# Substitutions in a Minibinder for Integration Host Factor Subunit Alpha

A phenylalanine, lying on a strand just beyond a pair of loop serines, is the only aromatic residue in the site considered here. It belongs to the target, integration host factor subunit alpha from Azorhizobium caulinodans, part of a protein that bends DNA.

Target sequence: MAGRTITRADLCEAVYQQVGLSRTESAALVEMVLREIADCLAKGETVKLSSFGSFVVRDKGQRVGRNPKTGEEVPIEPRRVMVFKPSSILKNRINGRTGKAAGRE

The starting design was a helical minibinder of 90 residues: NNYYNKLSKKEKRLFLRAIHILMALAIEFHTLPALGGSKPTRKDIKEDVDFGIKIVRKVLKKGTKDKKLRKEIIKEAKKEALERLYKFFQ

Predicted structure:
Amino acid sequence: MAGRTITRADLCEAVYQQVGLSRTESAALVEMVLREIADCLAKGETVKLSSFGSFVVRDKGQRVGRNPKTGEEVPIEPRRVMVFKPSSILKNRINGRTGKAAGRE
Amino acid sequence: NNYYNKLSKKEKRLFLRAIHILMALAIEFHTLPALGGSKPTRKDIKEDVDFGIKIVRKVLKKGTKDKKLRKEIIKEAKKEALERLYKFFQ
Repeated sequence: MAGRTITRADLCEAVYQQVGLSRTESAALVEMVLREIADCLAKGETVKLSSFGSFVVRDKGQRVGRNPKTGEEVPIEPRRVMVFKPSSILKNRINGRTGKAAGRE
Repeated sequence: NNYYNKLSKKEKRLFLRAIHILMALAIEFHTLPALGGSKPTRKDIKEDVDFGIKIVRKVLKKGTKDKKLRKEIIKEAKKEALERLYKFFQ
């Protein structure tokens, strides 16, 4: 059985089927959720979605690199990066584990 | 709901829309195949609702300029949504 890519349309269909909103309302809800996640991350806020994971923004301050040809130090521009940290529930599902957490390492 | 009964027709629509957004978001996060499969805790539900409040706030700003009304709707919709979600995931 070939794997398939889940799209925004698939998420909208799931909302339509599971929640009972119209197809238009379902699409609007999915869009609002995605937009809110993006807006929060743009402000540097963490977005925690229980049972799924957390989107964390991290600052990479100004750093110094080295020109490999000359040995000269050059500045590297500061930037923010986003890191997704899956929940333990999601990690277990990805690896095919569906049992309870035993409390062991 | 006693608060609901006090509202005008327009205010009732805003209140119900707030509750529906909060309910739909929490249910979606825990019933979609990619996102769940396990029963959420009350803490999980509360976190989902708190995230959904950010969306509700923006929706209510488009629906009314009355800041006091928006705060009241958010407070009461959160209370109602949590109660309904706790029962739904029981």

All structures and binding outcomes below came from computational prediction, and none was measured. In the starting model, the binder met the target through helices 2 and 3. Each round altered the baseline, meaning the best design so far, and was compared with it.

## Round 1: L25T and P33R

With L25T and P33R in helix 2, predicted binding improved greatly over the starting design. Binder L25 had only grazed target L29 and V33, and threonine kept a light touch on V33. Binder P33 had made a backbone hydrogen bond to target R93, whereas arginine bonded to the backbone of target S50 and lay against F52.

The pose shifted, bringing binder H20, A24 and I27 against target V19, V15 and A14, respectively. Replacing a proline may have eased helical strain while adding reach, although neither substitution was tested alone. Both entered the baseline.

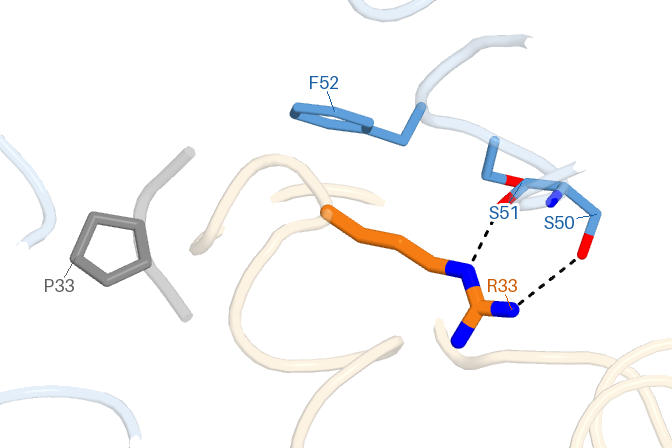
P33R near target S50, S51 and F52, with the old binder laid onto the new pose, the old side chain gray, the new one orange and target residues blue. The close-ups each come from a single predicted structure, whose polar contacts are dashed; the discussion ignores those that don't recur across predictions.

## Round 2: H20F and R33N

H20F and R33N, both in helix 2, amounted to a probable impairment, and a large one. Binder H20 had rested on target V19 and L21, while R33 had engaged target S50 and F52. The variant could not be placed reliably, so its new contacts were unknown. Asparagine may have been too short to replace arginine, but this round alone could not assign the cause. The baseline stood.

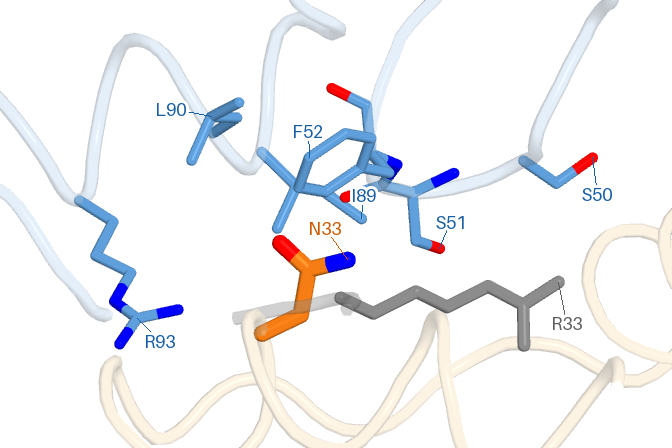
R33N shown with target S50, S51, F52 and R93.

## Round 3: E47L and I55H

The prediction for E47L and I55H in helix 3 was that binding deteriorated sharply. Binder E47 had just brushed target S50, while I55 had nestled against target M32, V33 and E36. No dependable pose emerged. A polar histidine plausibly suited that largely nonpolar patch poorly, although the loss of glutamate could also have mattered. Neither substitution was kept.

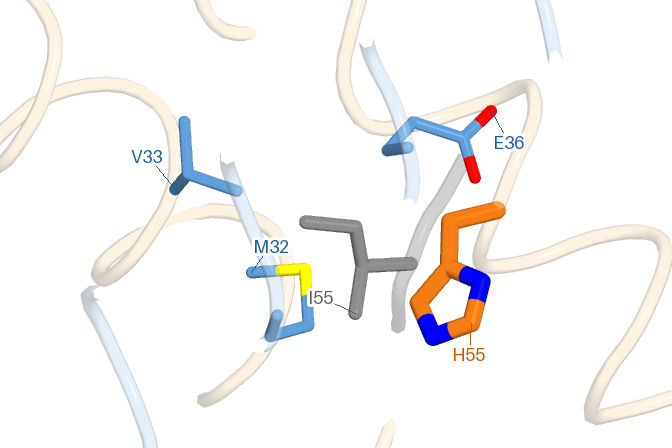
I55H shown with target M32, V33 and E36.

## Round 4: H20F

Assessed alone, the H20F variant was predicted to bind about as strongly as the baseline. Phenylalanine covered target V19 and L21 as histidine had, suggesting that either ring served there. New contacts elsewhere, including binder T31 with target I6, brought no clear benefit, and H20 stayed. The result implicated R33N, alone or in combination, in the loss in round 2.

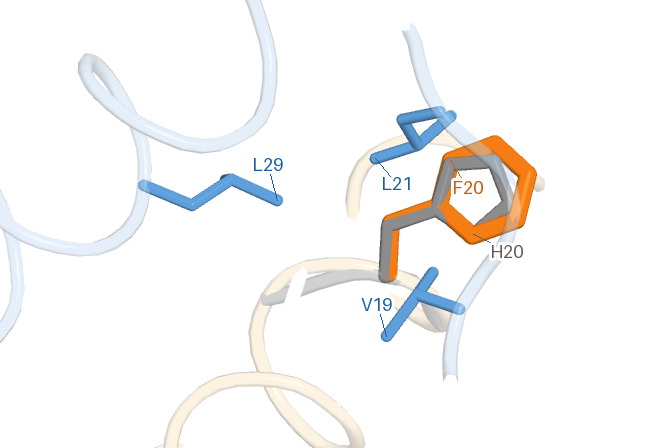
H20F beside target V19, L21 and L29.

## Round 5: R33A and K58D

R33A and K58D were expected to leave the binder less able to bind. Alanine touched target S51 but gave up arginine's hold on S50 and F52. In helix 3, binder K58 had formed salt bridges with target E36 and D39, whereas aspartate, which shared their negative charge, found no lasting partner. Either loss could have explained the decline, and both substitutions were dropped.

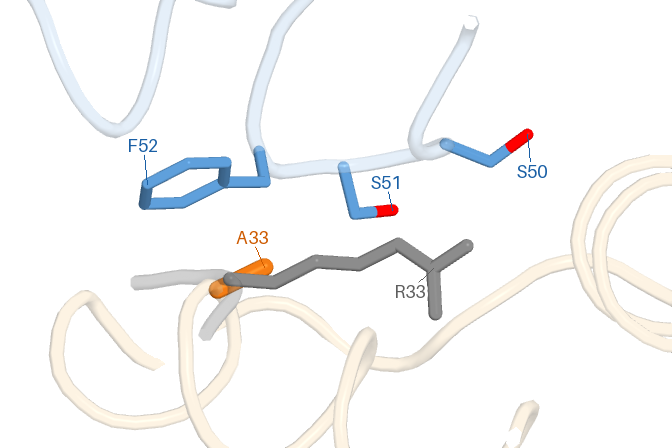
R33A beside target S50, S51 and F52.

## Round 6: S38I and F88I

In terms of modelled binding, S38I with F88I was an improvement over the baseline. Binder S38, in the loop after helix 2, had lacked a stable contact, but isoleucine reached target S51, I89 and L90. In helix 4, position 88 touched target Q18 both before and after.

Binder G37 also gained a backbone hydrogen bond to target R93, while binder K58 lost its bridge to target D39. Covering nonpolar surface at position 38 seemed the likelier source of the gain, though it was not isolated. Both substitutions were carried forward.

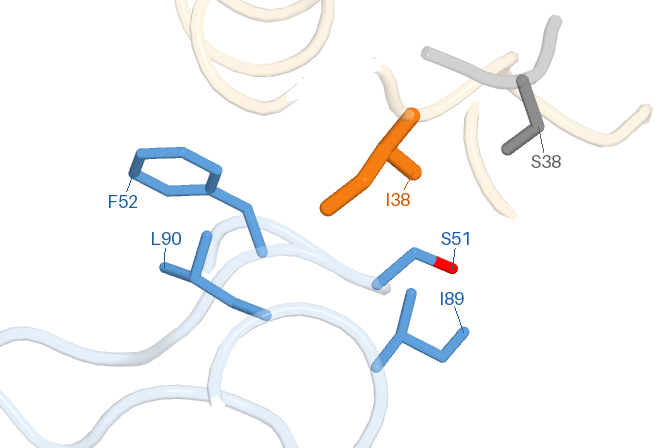
S38I near target S51, F52, I89 and L90, with the old binder laid onto the new pose.

## Round 7: F29I and I88H

With F29I and I88H, predicted binding deteriorated relative to the baseline. Binder F29 in helix 2 had spanned target I37 and L49, and the smaller isoleucine retained only L49. Histidine at position 88 stayed against target Q18 and added a hydrogen bond to it. Other helix 2 contacts rearranged, so poorer nonpolar packing may have outweighed the new bond. The pair was set aside.

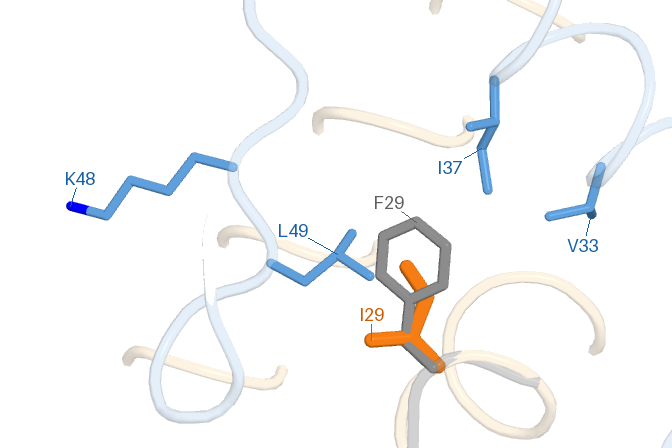
F29I shown with target V33, I37, K48 and L49.

## Round 8: F51Y

F51Y in helix 3 was a probable impairment, though a slight one. Tyrosine occupied the same patch as phenylalanine, formed by target E36, I37, C40 and V47. However, binder K54 lost contact with target E36 and C40, and binder G36 lost its bond to target R93. Accommodating the added hydroxyl may have nudged the interface. F51 was retained.

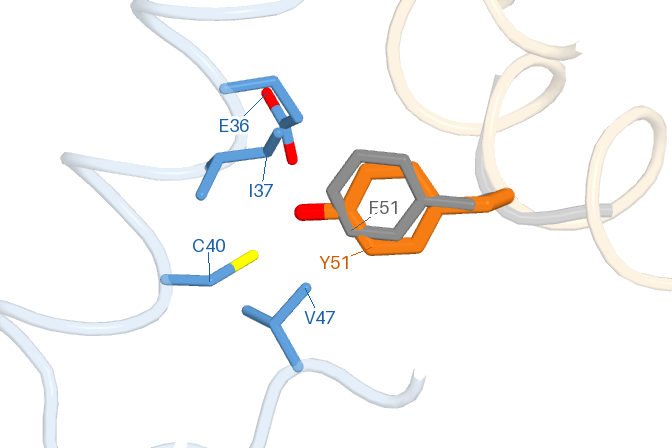
F51Y among target E36, I37, C40 and V47.

## Round 9: E28V

The computed result for E28V in helix 2 was that binding improved slightly. Glutamate had lain against target L11, V30 and V33, all nonpolar. Valine kept L11 and V33, while binder L32 lost contact with target F52. The gain therefore probably came from no longer burying a charge, which is costly to strip of water. V28 joined the baseline.

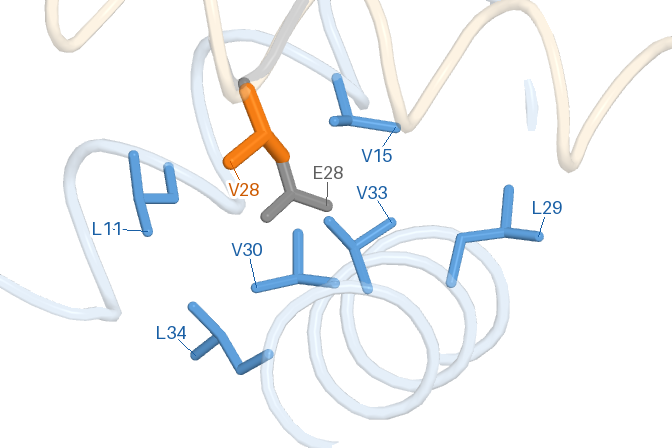
E28V shown with target L11, V15, V30 and V33.

## Round 10: R17H

The R17H variant was modelled as binding about as strongly as the baseline. Arginine in helix 2 had skimmed target M32, and histidine settled more fully against it. Binder L35 gained a backbone hydrogen bond with target A2, while binder G37 lost its bond to target R93. These small changes apparently balanced, and R17 remained.

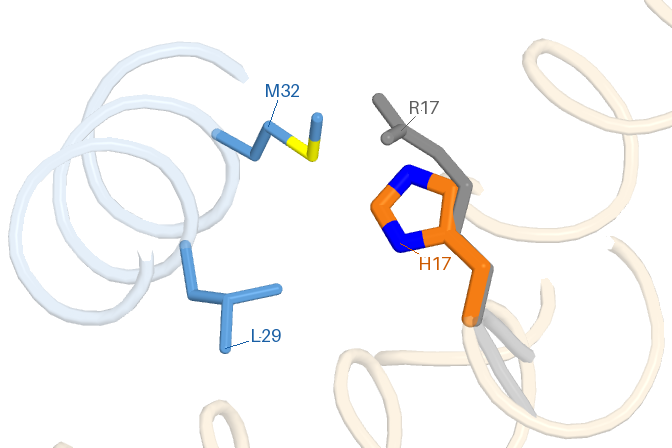
R17H beside target L29 and M32.

## Round 11: I27L and I38F

I27L and I38F were expected to leave the binder about as able to bind as before. Leucine in helix 2 kept target V15 and Q18 but lost A14. Phenylalanine in the loop preserved isoleucine's contacts with target S51, F52, I89 and L90 and extended to R93. Losses elsewhere, including the salt bridge from binder E47 to target K48, may have offset that reach. Neither was adopted.

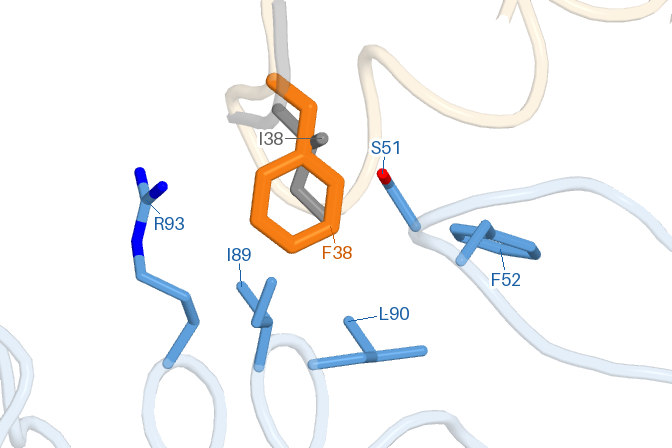
I38F among target S51, F52, I89, L90 and R93.

## Round 12: M23K

In predicted binding, M23K was neither a gain nor a loss. Methionine in helix 2 had leaned on target V19, whereas lysine donated a hydrogen bond to the backbone of target Q18. Exchanging a nonpolar contact for a polar one appeared to be an even trade here, and the baseline kept M23.

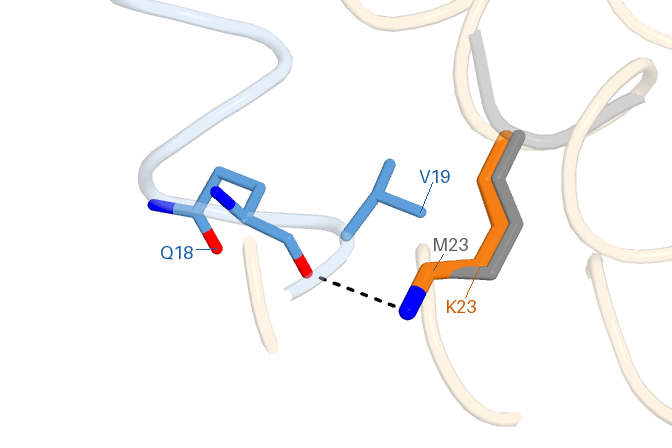
M23K beside target Q18 and V19.

## Round 13: G36T

With G36T, computed binding persisted essentially unchanged. At the end of helix 2, threonine preserved glycine's backbone bond to target R93 and added contacts with F52 and L90. Binder I38, however, lost target S51 and F52, suggesting that the neighboring side chains competed for one surface. G36 stayed.

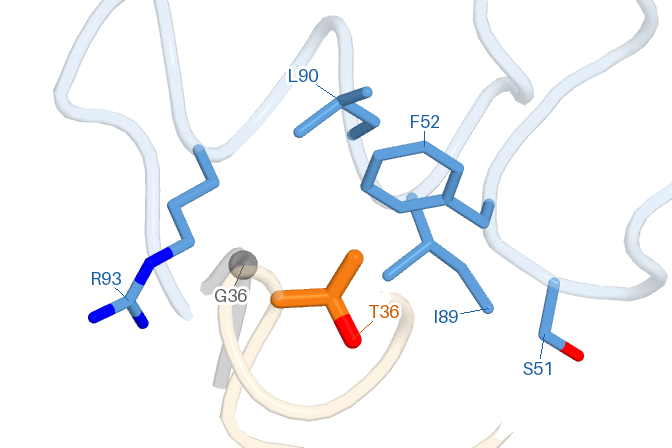
G36T shown with target S51, F52, L90 and R93.

## Round 14: E47H and F51V

E47H and F51V in helix 3 amounted to a probable slight impairment. Histidine lay against target K48 and S50 but lacked glutamate's salt bridge to K48. Valine made no sustained contact with the target patch around I37 and V47 that phenylalanine had covered. A new salt bridge from binder K54 to target E45 may have softened these losses. The baseline was unchanged.

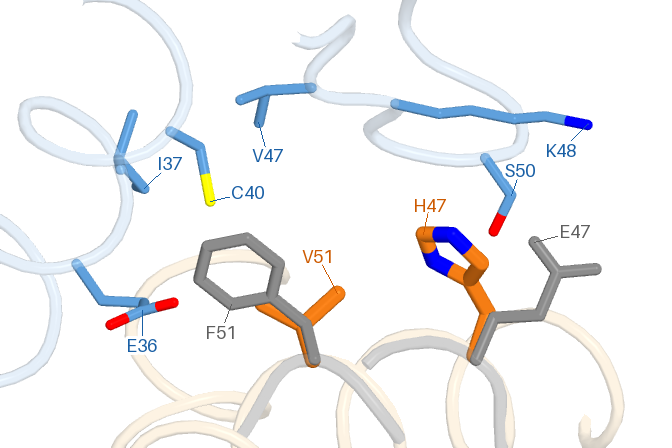
F51V and E47H shown with target E36, I37, C40, V47, K48 and S50.

## Round 15: G37Y and E47W

For G37Y and E47W, the prediction was that binding deteriorated. Tyrosine in the loop kept the backbone bond to target R93 and also rested against that residue. Tryptophan replaced the salt bridge to target K48 with packing and a hydrogen bond to its backbone. Meanwhile, binder H20, M23 and R33 lost contact with target L29, V19 and F52, respectively, so the added bulk may have unsettled helix 2. Both substitutions were discarded.

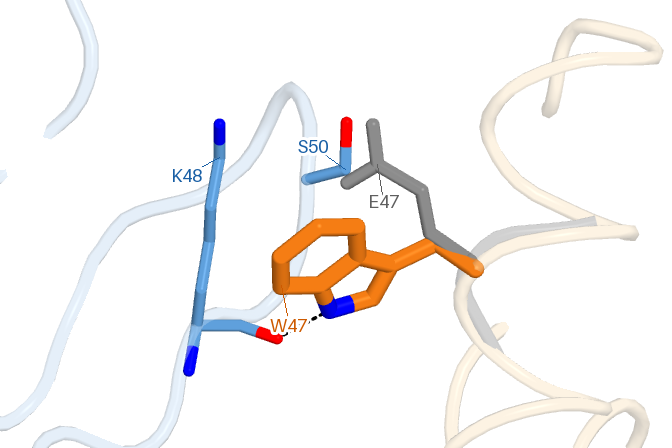
E47W beside target K48 and S50.

## Round 16: G36A and D66N

The variant carrying G36A and D66N was predicted to bind about as strongly as the baseline. Alanine kept the backbone bond to target R93, but binder I38 lost target S51 and F52, as it had with threonine at position 36. Binder loop position 66 had no regular target partner in either form. Neither substitution was carried forward.

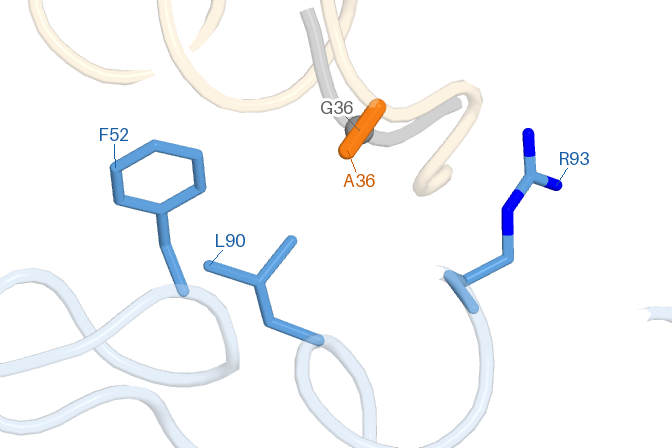
G36A beside target F52, L90 and R93.

## Round 17: F15I and M23L

F15I and M23L in helix 2 were expected to leave binding much as it was. Position 15 did not consistently engage the target before or after, and leucine took over methionine's contact with target V19, a conservative exchange. Additions elsewhere, including a hydrogen bond from binder R84 to the backbone of target Q18, made no evident difference. The baseline stood.

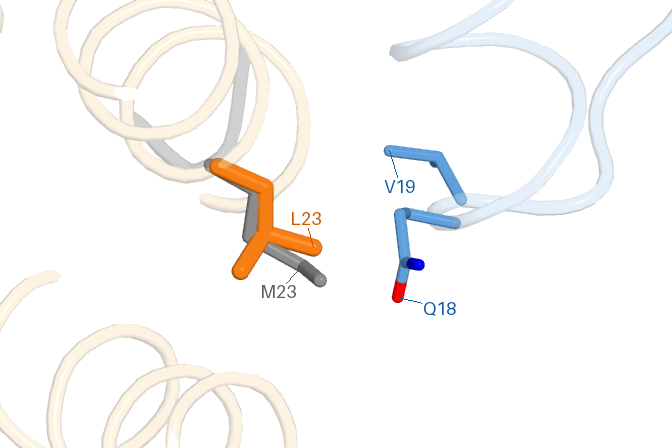
M23L beside target Q18 and V19.

## Round 18: H20I and I27V

In modelled binding, H20I with I27V was neither a gain nor a loss. Isoleucine at position 20 kept target L21 and L29 but released V19. Valine at position 27 still reached target A14, V15 and Q18. This stretch of helix 2 seemed tolerant of different nonpolar shapes, and the baseline was retained.

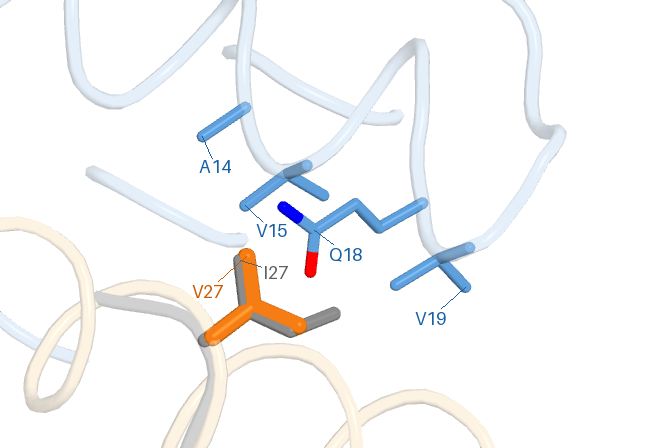
I27V among target A14, V15, Q18 and V19.

## The resulting design and the target's preferences

The best design overall was the baseline set in round 9, which carried L25T, E28V, P33R, S38I and F88I. Its interface was modelled with confidence, and its predicted binding was far better than that of the start.

Final sequence: NNYYNKLSKKEKRLFLRAIHILMATAIVFHTLRALGGIKPTRKDIKEDVDFGIKIVRKVLKKGTKDKKLRKEIIKEAKKEALERLYKIFQ

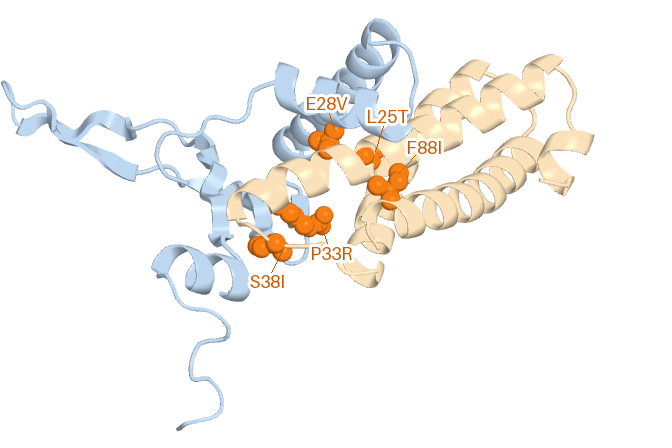
The whole final complex, with the target pale blue, the binder pale orange and side chains that differ from the start as orange spheres.

The predictions favored a largely nonpolar face on binder helix 2, including valine at position 28 against target L11 and V33, the only gain traced to a single substitution. Around target F52, they favored arginine at binder position 33, bonded to the backbone of target S50, and a hydrophobic residue at binder position 38, covering target I89 and L90. They also favored keeping binder F29 across target I37 and L49. These last preferences were inferred from paired substitutions.

On binder helix 3, the favored arrangement was F51 and I55 for packing, flanked by acidic E47 opposite target K48 and basic K58 opposite target E36. Only position 51 was tested alone. Elsewhere, binder positions 17, 20, 23, 27 and 36 tolerated changes without benefit. The changes to avoid, as far as the predictions could separate them, were shortening binder R33, replacing the phenylalanines at 29 and 51, putting a polar ring at 55, crowding 37 and 47 with large aromatics, and removing the complementary charges at 47 and 58.